# Side-chain substitutions in a minibinder against arylamine N-acetyltransferase

Target, an arylamine N-acetyltransferase from Alphaproteobacteria: MSDMPIDIEAYFARIGYEGGREPTLENLTAIQFAHATSIPFENLSILFGQGVQLDLDTLQSKIVGACRGGYCFEQNGLALAALSQLGFKARGLIGRVRWMVEDGVAAPLTHMLICVEFDDGAYIYDGGFGGIRLTGVLKLEPDLVQKTRHEDHRIVRHGENYTIQANLGQAAPDDRWANVCEFTLTPQSPVDYELSSWYTSTHPESLFTNNLIVERPSAEARRMIFNNTFIERKRGEDQTVHEIADVDEMVALLDLHFDLPVETDEQRKVLERFLVPSAL

Starting binder, 94 residues: MRRRRRRRRQFNLNKVIKKFQKIITKESKKMDKEERKALEKFYLAFKRLIRKARKKPISIEEIIKEVRDLGKAYGDKIWELAQLVIALIRELLR

Predicted complex (target, then binder):
Amino acid sequence: MSDMPIDIEAYFARIGYEGGREPTLENLTAIQFAHATSIPFENLSILFGQGVQLDLDTLQSKIVGACRGGYCFEQNGLALAALSQLGFKARGLIGRVRWMVEDGVAAPLTHMLICVEFDDGAYIYDGGFGGIRLTGVLKLEPDLVQKTRHEDHRIVRHGENYTIQANLGQAAPDDRWANVCEFTLTPQSPVDYELSSWYTSTHPESLFTNNLIVERPSAEARRMIFNNTFIERKRGEDQTVHEIADVDEMVALLDLHFDLPVETDEQRKVLERFLVPSAL
Amino acid sequence: MRRRRRRRRQFNLNKVIKKFQKIITKESKKMDKEERKALEKFYLAFKRLIRKARKKPISIEEIIKEVRDLGKAYGDKIWELAQLVIALIRELLR
């Protein structure tokens, strides 16, 4: 692991975190919530042909300095460095996306998440999942149902594989568990993430080269753009789905709900690709 | 020294946006459809202003003038909100 310094003050300002700096579970949980509700998940750099670089200087310049977001390797790469600098016993893991993936489909190792060790056990931190983002940490304890600010979650285990599940029924008794991410505890090095990020950001069949995906929860709602669809689920309410009419509306939604301004005509033209039905 | 002052200003600008987001969430519940559209336009224009302030230093007085002008453009409820935002700017950016 390259030990590049994080500007912690700038990072905390970016996510609006005003809590303590001690490596406690309380502070970890608050940092995850602040990160997840401030920094949007987005794949715009991939779609705009800018590429993805995982070095810490680039991550800070993009996410903190320019107030952009990123996908999992960018967000959890930044978070891992920040947590390590604060004294947390944090290390990176790699997993397979299971969210919205049909059962039995082979999925590549394209998701980064973080394991943090405390005296009482390990916890999972994931500030960078691009569909149903964690807004609190999860104790790595099989079958334990855990409350978050949003859906209940649990982690199930089969052999050496762990799967994070979210309750789409919200909480008992209306349980409807969905798979989110499958992972192992195998240690990863920076070069492993470079390899996985290269595949994920460049392969012509990757989800992230073929779709516009933007997501950021708030304390009150989950909000997402997937291609031409704006999806919102306020806490305690049914999901709403809105078809985005044109690029002007898409640009407005990106800025309004995700703080992602679109600055050039070239960028607008790229985004139009995700609004046009194949009828013409 | 200059680097420390720039970091402090960036921290405070982010804090203004965060507090403004909270105010918008609360105030939009009290507004009809037309008022919410005006609020959205005001908020987007405000964020554009803050992005300019991050890239190039502009004075606090210039920021306040722009917010005041934006508030005048969108009606009485937005004008009242603009005064709250100006107060936040004075408190957090001095």

The binder lays two helices across a largely acidic site. Helix 1 runs along the target's N-terminal region, pairing R7 with target D7 and K15 with target E18, while K18 hydrogen-bonds to target S38. On helix 2, E40, Y43 and L44 surround target L256, and K47, R51 and K55 meet the carboxylates of target D255, D259 and E263.

All structures and binding outcomes here are computed predictions, not measurements. Each variant is compared with the parent sequence, the best design so far. Residues are the binder's unless assigned to the target.

## L44F/R54K/K55Y

The predicted effect of L44F/R54K/K55Y on affinity is strongly detrimental, and no reliable complex emerges. In the parent, L44 rests against target D255 and L256, where a phenyl ring may be too bulky. K55Y also removes the charge paired with target E263, whereas R54 only grazes target C67.

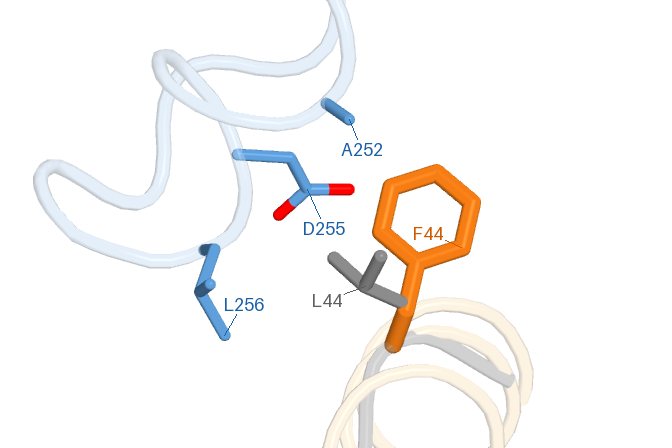
L44F overlaid on the parent's pose near target A252, D255 and L256, with the old side chain gray, the new one orange and target residues blue. Only one of the repeated predictions is pictured each time, with dashes for its possible hydrogen bonds; some don't hold up in repeat predictions, and the text doesn't count them.

## F11I/L44Y/R51V

At first look, F11I/L44Y/R51V seems to hurt predicted binding badly, leaving the binder without a convincing placement. Position 44 again receives a ring, valine cannot reproduce the R51 salt bridge to target D255, and F11I alters the side chain covering target A13. Any of these could contribute.

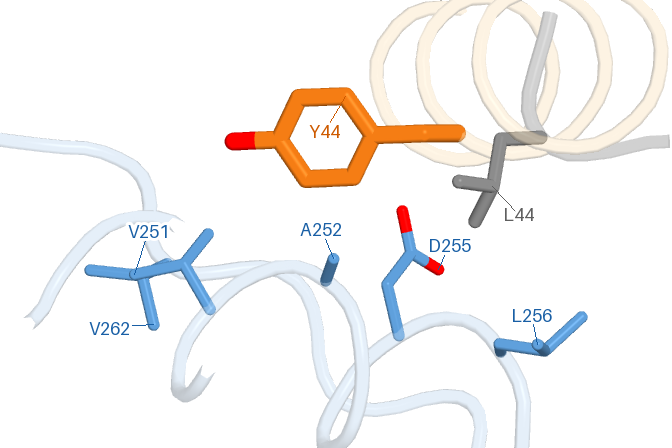
L44Y beside target A252, D255 and L256.

## R4S/I17K/Q21E

R4S/I17K/Q21E improves predicted binding and becomes the parent sequence. On helix 1, I17 has no stable partner, but lysine reaches target D259 to form a salt bridge, plausibly the useful change. E21 brings a like charge near that same aspartate, which looks unfavorable. Position 4 makes no lasting contact either way.

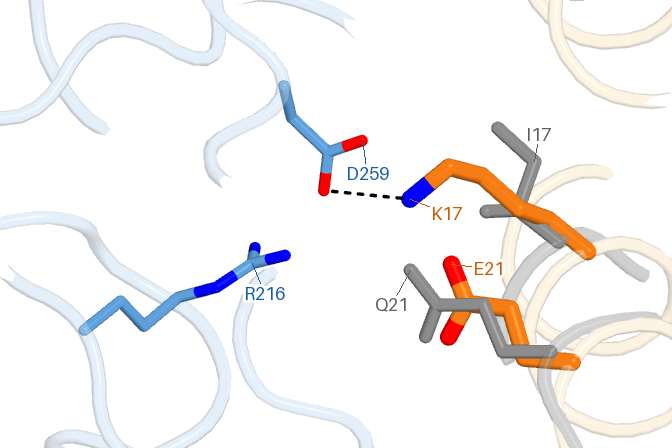
Q21E and I17K with target R216 and D259.

## R3K/R7Y/K15I

Set against the parent, R3K/R7Y/K15I roughly matches it in predicted affinity and is not kept. Y7 exchanges a salt bridge with target D7 for packing on target D7 and A10. K15 by now only brushes target E18, while isoleucine lies against target G16 and E18. Position 3 stays unengaged. The added packing may simply offset the lost ion pair.

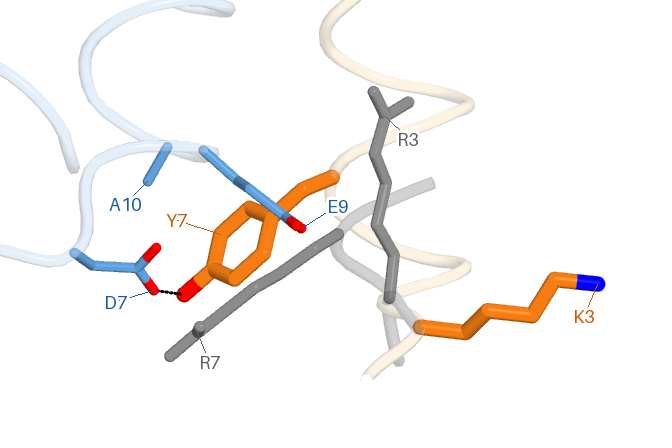
R7Y and R3K with target D7, E9 and A10.

## K18N/E21H/K47E

Carrying K18N/E21H/K47E, the binder is predicted to interact far more weakly than the parent, with no trustworthy pose. K47 normally bridges target D255 and D259 and hydrogen-bonds to the target backbone at D255 and L256, so glutamate there probably meets repulsion. Asparagine at 18 may also fall short of target S38. Removing the E21 charge near target D259 does not rescue the set.

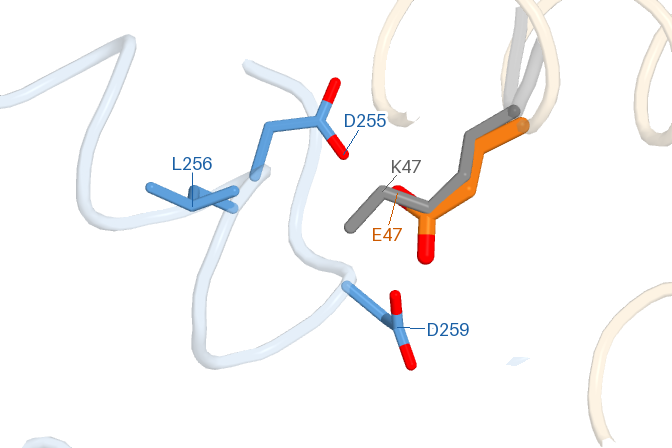
K47E overlaid on the parent's pose, with target D255, L256 and D259.

## L44V/R51K

Compared with the parent, the binder carrying L44V/R51K shows a large loss of predicted affinity and cannot be placed reliably. Both substitutions look conservative, but both shorten a contacting side chain. Valine may not reach target L256, and lysine may not both pair with target D255 and cover target P261 as arginine does.

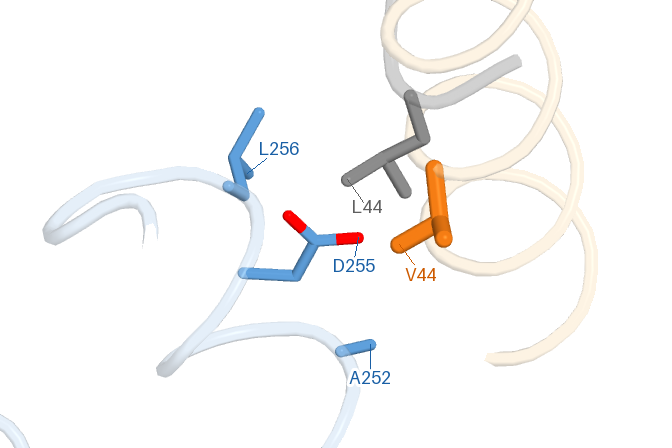
L44V beside target A252, D255 and L256.

## R3K/K17R/E40L

The expected effect of R3K/K17R/E40L on affinity is severely detrimental, with no dependable complex to inspect. Arginine retains the charge that K17 offers target D259, leucine could in principle pack on target L256 as E40 does, and R3 has no regular partner. The parent's contacts do not explain so large a loss.

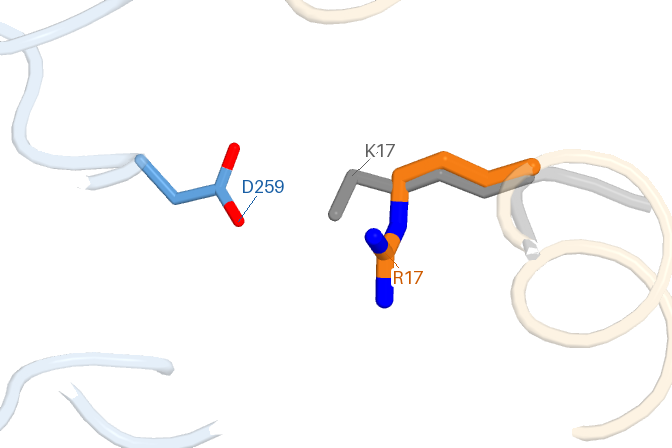
K17R overlaid on the parent's pose beside target D259.

## K15Y/E40R/R51E

K15Y/E40R/R51E appears to hurt modelled binding greatly, and the pose becomes uncertain. The clearest suspect is R51E, which puts an acid where arginine pairs with target D255. E40R also reverses a charge beside target L256, while K15 has little contact to lose.

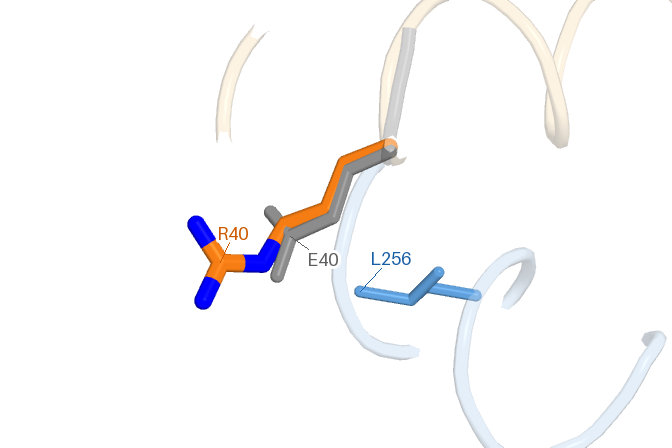
E40R overlaid on the parent's pose beside target L256.

## E40D/Y43R/L44V

E40D/Y43R/L44V sharply weakens predicted binding and yields no credible docking. All three original side chains touch target L256. Shortening two and replacing the aromatic ring with a charged group probably dismantles the cradle around that leucine.

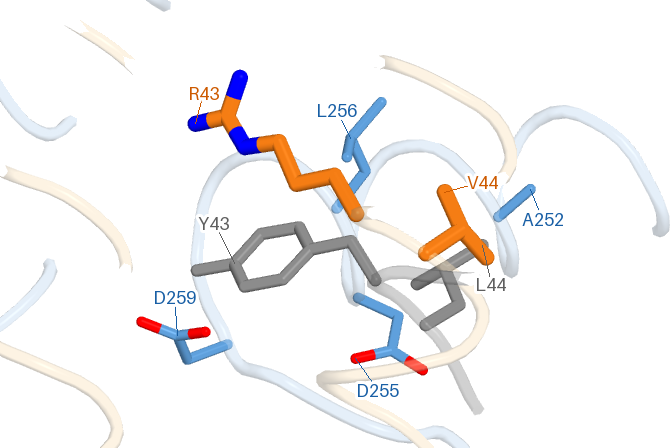
L44V and Y43R with target D255, L256 and D259.

## R7Y/F11R/K15I

The set R7Y/F11R/K15I outperforms the parent in predicted binding and is carried forward. Y7 again lies on target D7 and A10, and I15 now touches target A13. Where F11 meets only target A13, arginine also extends along target E9 and A10, forming a salt bridge to the glutamate. K19 picks up target E18. Since R7Y/K15I is neutral alongside R3K, F11R is the likeliest contributor, although it is never tested alone.

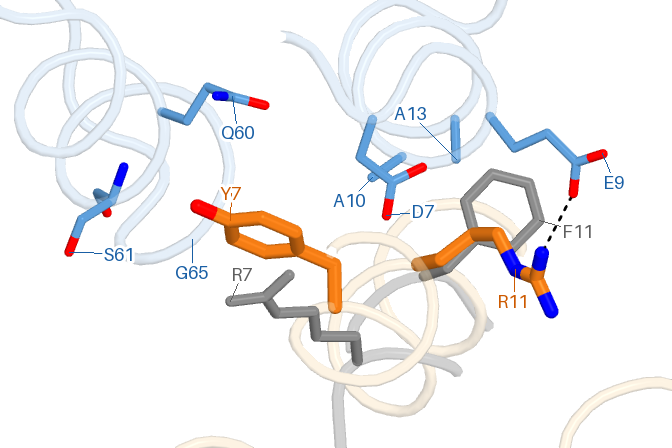
R7Y and F11R near target D7, E9, A10 and A13, with the old binder overlaid on the new pose.

## Q10V/T25D

With Q10V/T25D, the binder forms a stronger predicted interaction than the parent, and both substitutions stay. Neither original helix 1 residue has a persistent contact. V10 now rests on target G65, while D25 sits near the like charge of target E220. The new packing may outweigh that repulsion.

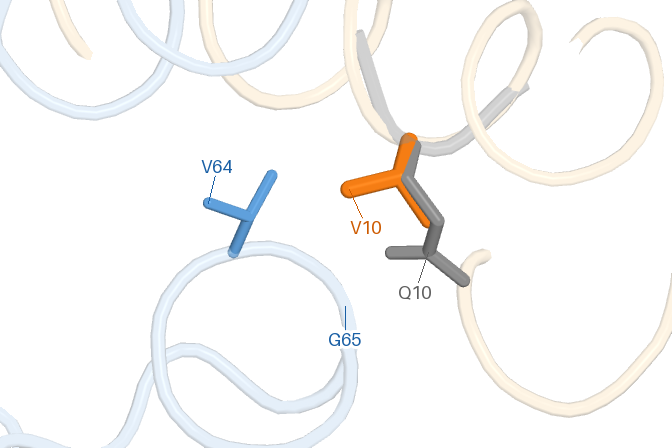
Q10V beside target V64 and G65.

## R3K/K47H/R51K

Relative to the parent, R3K/K47H/R51K shows a steep loss of computed affinity, with no well-defined binding mode. Histidine is shorter than lysine and mostly neutral, so it is unlikely to sustain the K47 bridges to target D255 and D259. R51K may again compromise contact with target D255 and P261. R3 has no steady contact at stake.

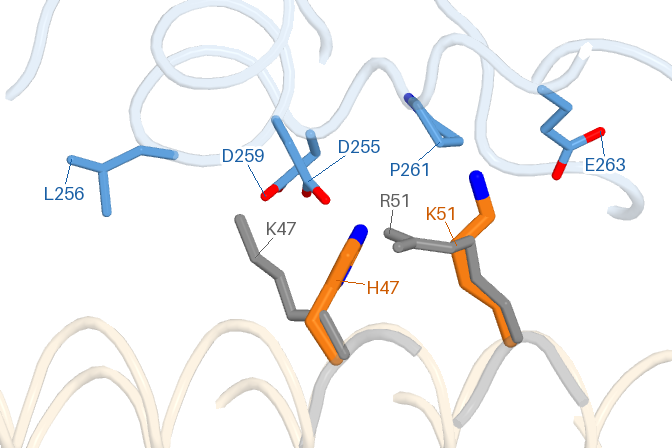
K47H and R51K overlaid on the parent's pose, with target D255, D259 and P261.

## K22D/S28E/I89L

The predicted effect of K22D/S28E/I89L on affinity is beneficial, making this the parent sequence. Unlike serine, E28 forms a salt bridge with target K234, despite nearby target E232. Position 22 gives up a bridge to target E18 and just grazes target A219, while position 89 on helix 4 remains unengaged.

The pose also shifts. Y7 leaves target Q60 and S61, gaining a hydrogen bond to target D7 and packing on target E9, which R11 no longer lies against. V10 meets target A13. The benefit could come from this reseating as much as from the new ion pair.

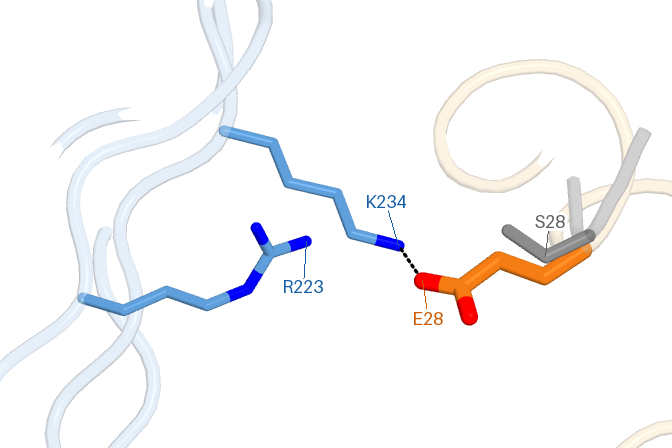
S28E with target R223 and K234, the old binder overlaid on the new pose.

## R3K/R9Y/L92Q

R3K/R9Y/L92Q seems to help predicted binding and is retained. Position 3 loses a salt bridge that R3 has by now formed with target D7, position 9 still has no partner, and Q92 on helix 4 barely reaches target E18. Elsewhere, K47 regains its bridge to target D255, and N14 loses a hydrogen bond to the backbone of target R14. These mixed changes offer no clear explanation.

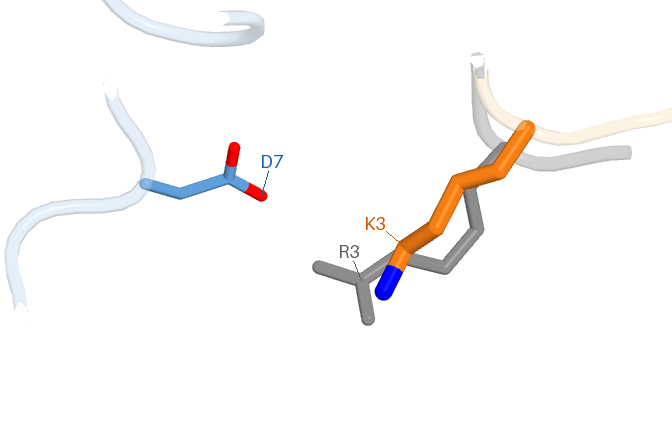
R3K beside target D7.

## Y7R/E21T/K26L

Y7R/E21T/K26L weakens predicted binding, so the parent stands. E21, initially beside a like charge, now pairs with target R216 and R223 and touches target S218, and threonine loses all of this. R7 only skims target D7, forfeiting tyrosine's hydrogen bond and packing, while L26 preserves contact with target E220. The binder shifts, rearranging contacts around target A13. The losses at 7 and 21 are the probable causes.

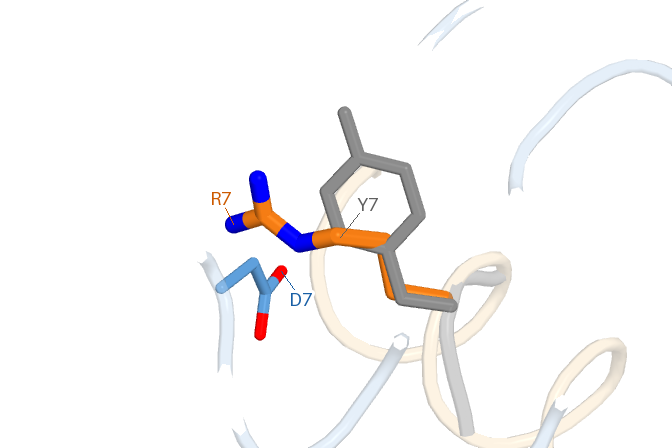
Y7R beside target D7, with the old binder overlaid on the new pose.

## K18E/D25G/K47I

Carrying K18E/D25G/K47I, the binder is expected to bind much more weakly than the parent and finds no reliable pose. K18 donates hydrogen bonds to target T37 and S38 and the backbone of target I15 and A34, a role glutamate cannot fill. Glycine removes the D25 side chain, now bonded to target S218 and R223, and isoleucine lacks the charge K47 offers target D255 and D259. Three polar anchors are probably lost together.

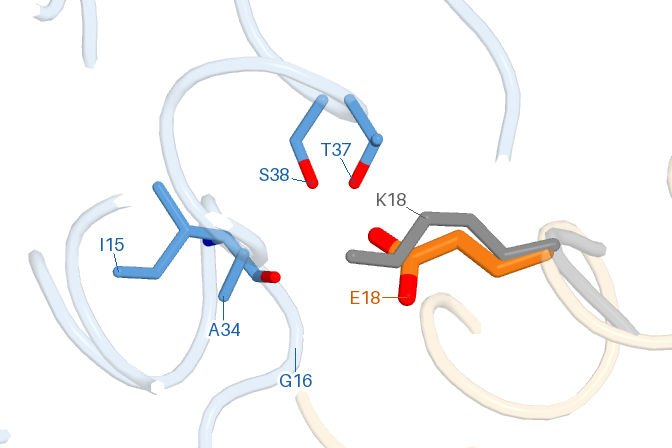
K18E overlaid on the parent's pose, with target I15, A34, T37 and S38.

## The final design

The best design is the parent established by R3K/R9Y/L92Q, which also carries R4S/I17K/Q21E, R7Y/F11R/K15I, Q10V/T25D and K22D/S28E/I89L. It is predicted to bind far better than the starting binder, with a confidently modelled interface.

Final sequence: MRKSRRYRYVRNLNIVKKKFEDIIDKEEKKMDKEERKALEKFYLAFKRLIRKARKKPISIEEIIKEVRDLGKAYGDKIWELAQLVIALLREQLR

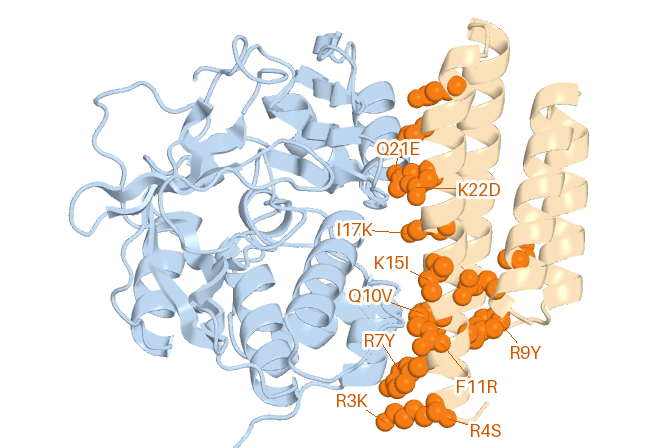
The final complex, with the target pale blue, the binder pale orange and side chains that differ from the start as orange spheres.

## What this target wants

The predictions favor keeping the contact face of helix 2 intact: E40, Y43 and a leucine at 44 around target L256, lysine at 47 between target D255 and D259, and arginine at 51 against target D255 and P261. Every variant altering this face fares far worse, although none isolates a single residue.

Helix 1 offers more room for change. The models favor tyrosine at 7, small or branched hydrophobic residues at 10 and 15, and arginine at 11 along the target's N-terminal region. Lysine suits position 17, facing target D259, and position 18, among the hydrogen-bond acceptors around target T37 and S38. Farther along, acids at 21, 25 and 28 complement target R216, R223 and K234, while K29 pairs with target E237.

The predictions argue against aromatic or shorter residues at 44, against removing or reversing the positive charges at 18, 47 and 51, and against assuming that lysine and arginine are interchangeable at this interface.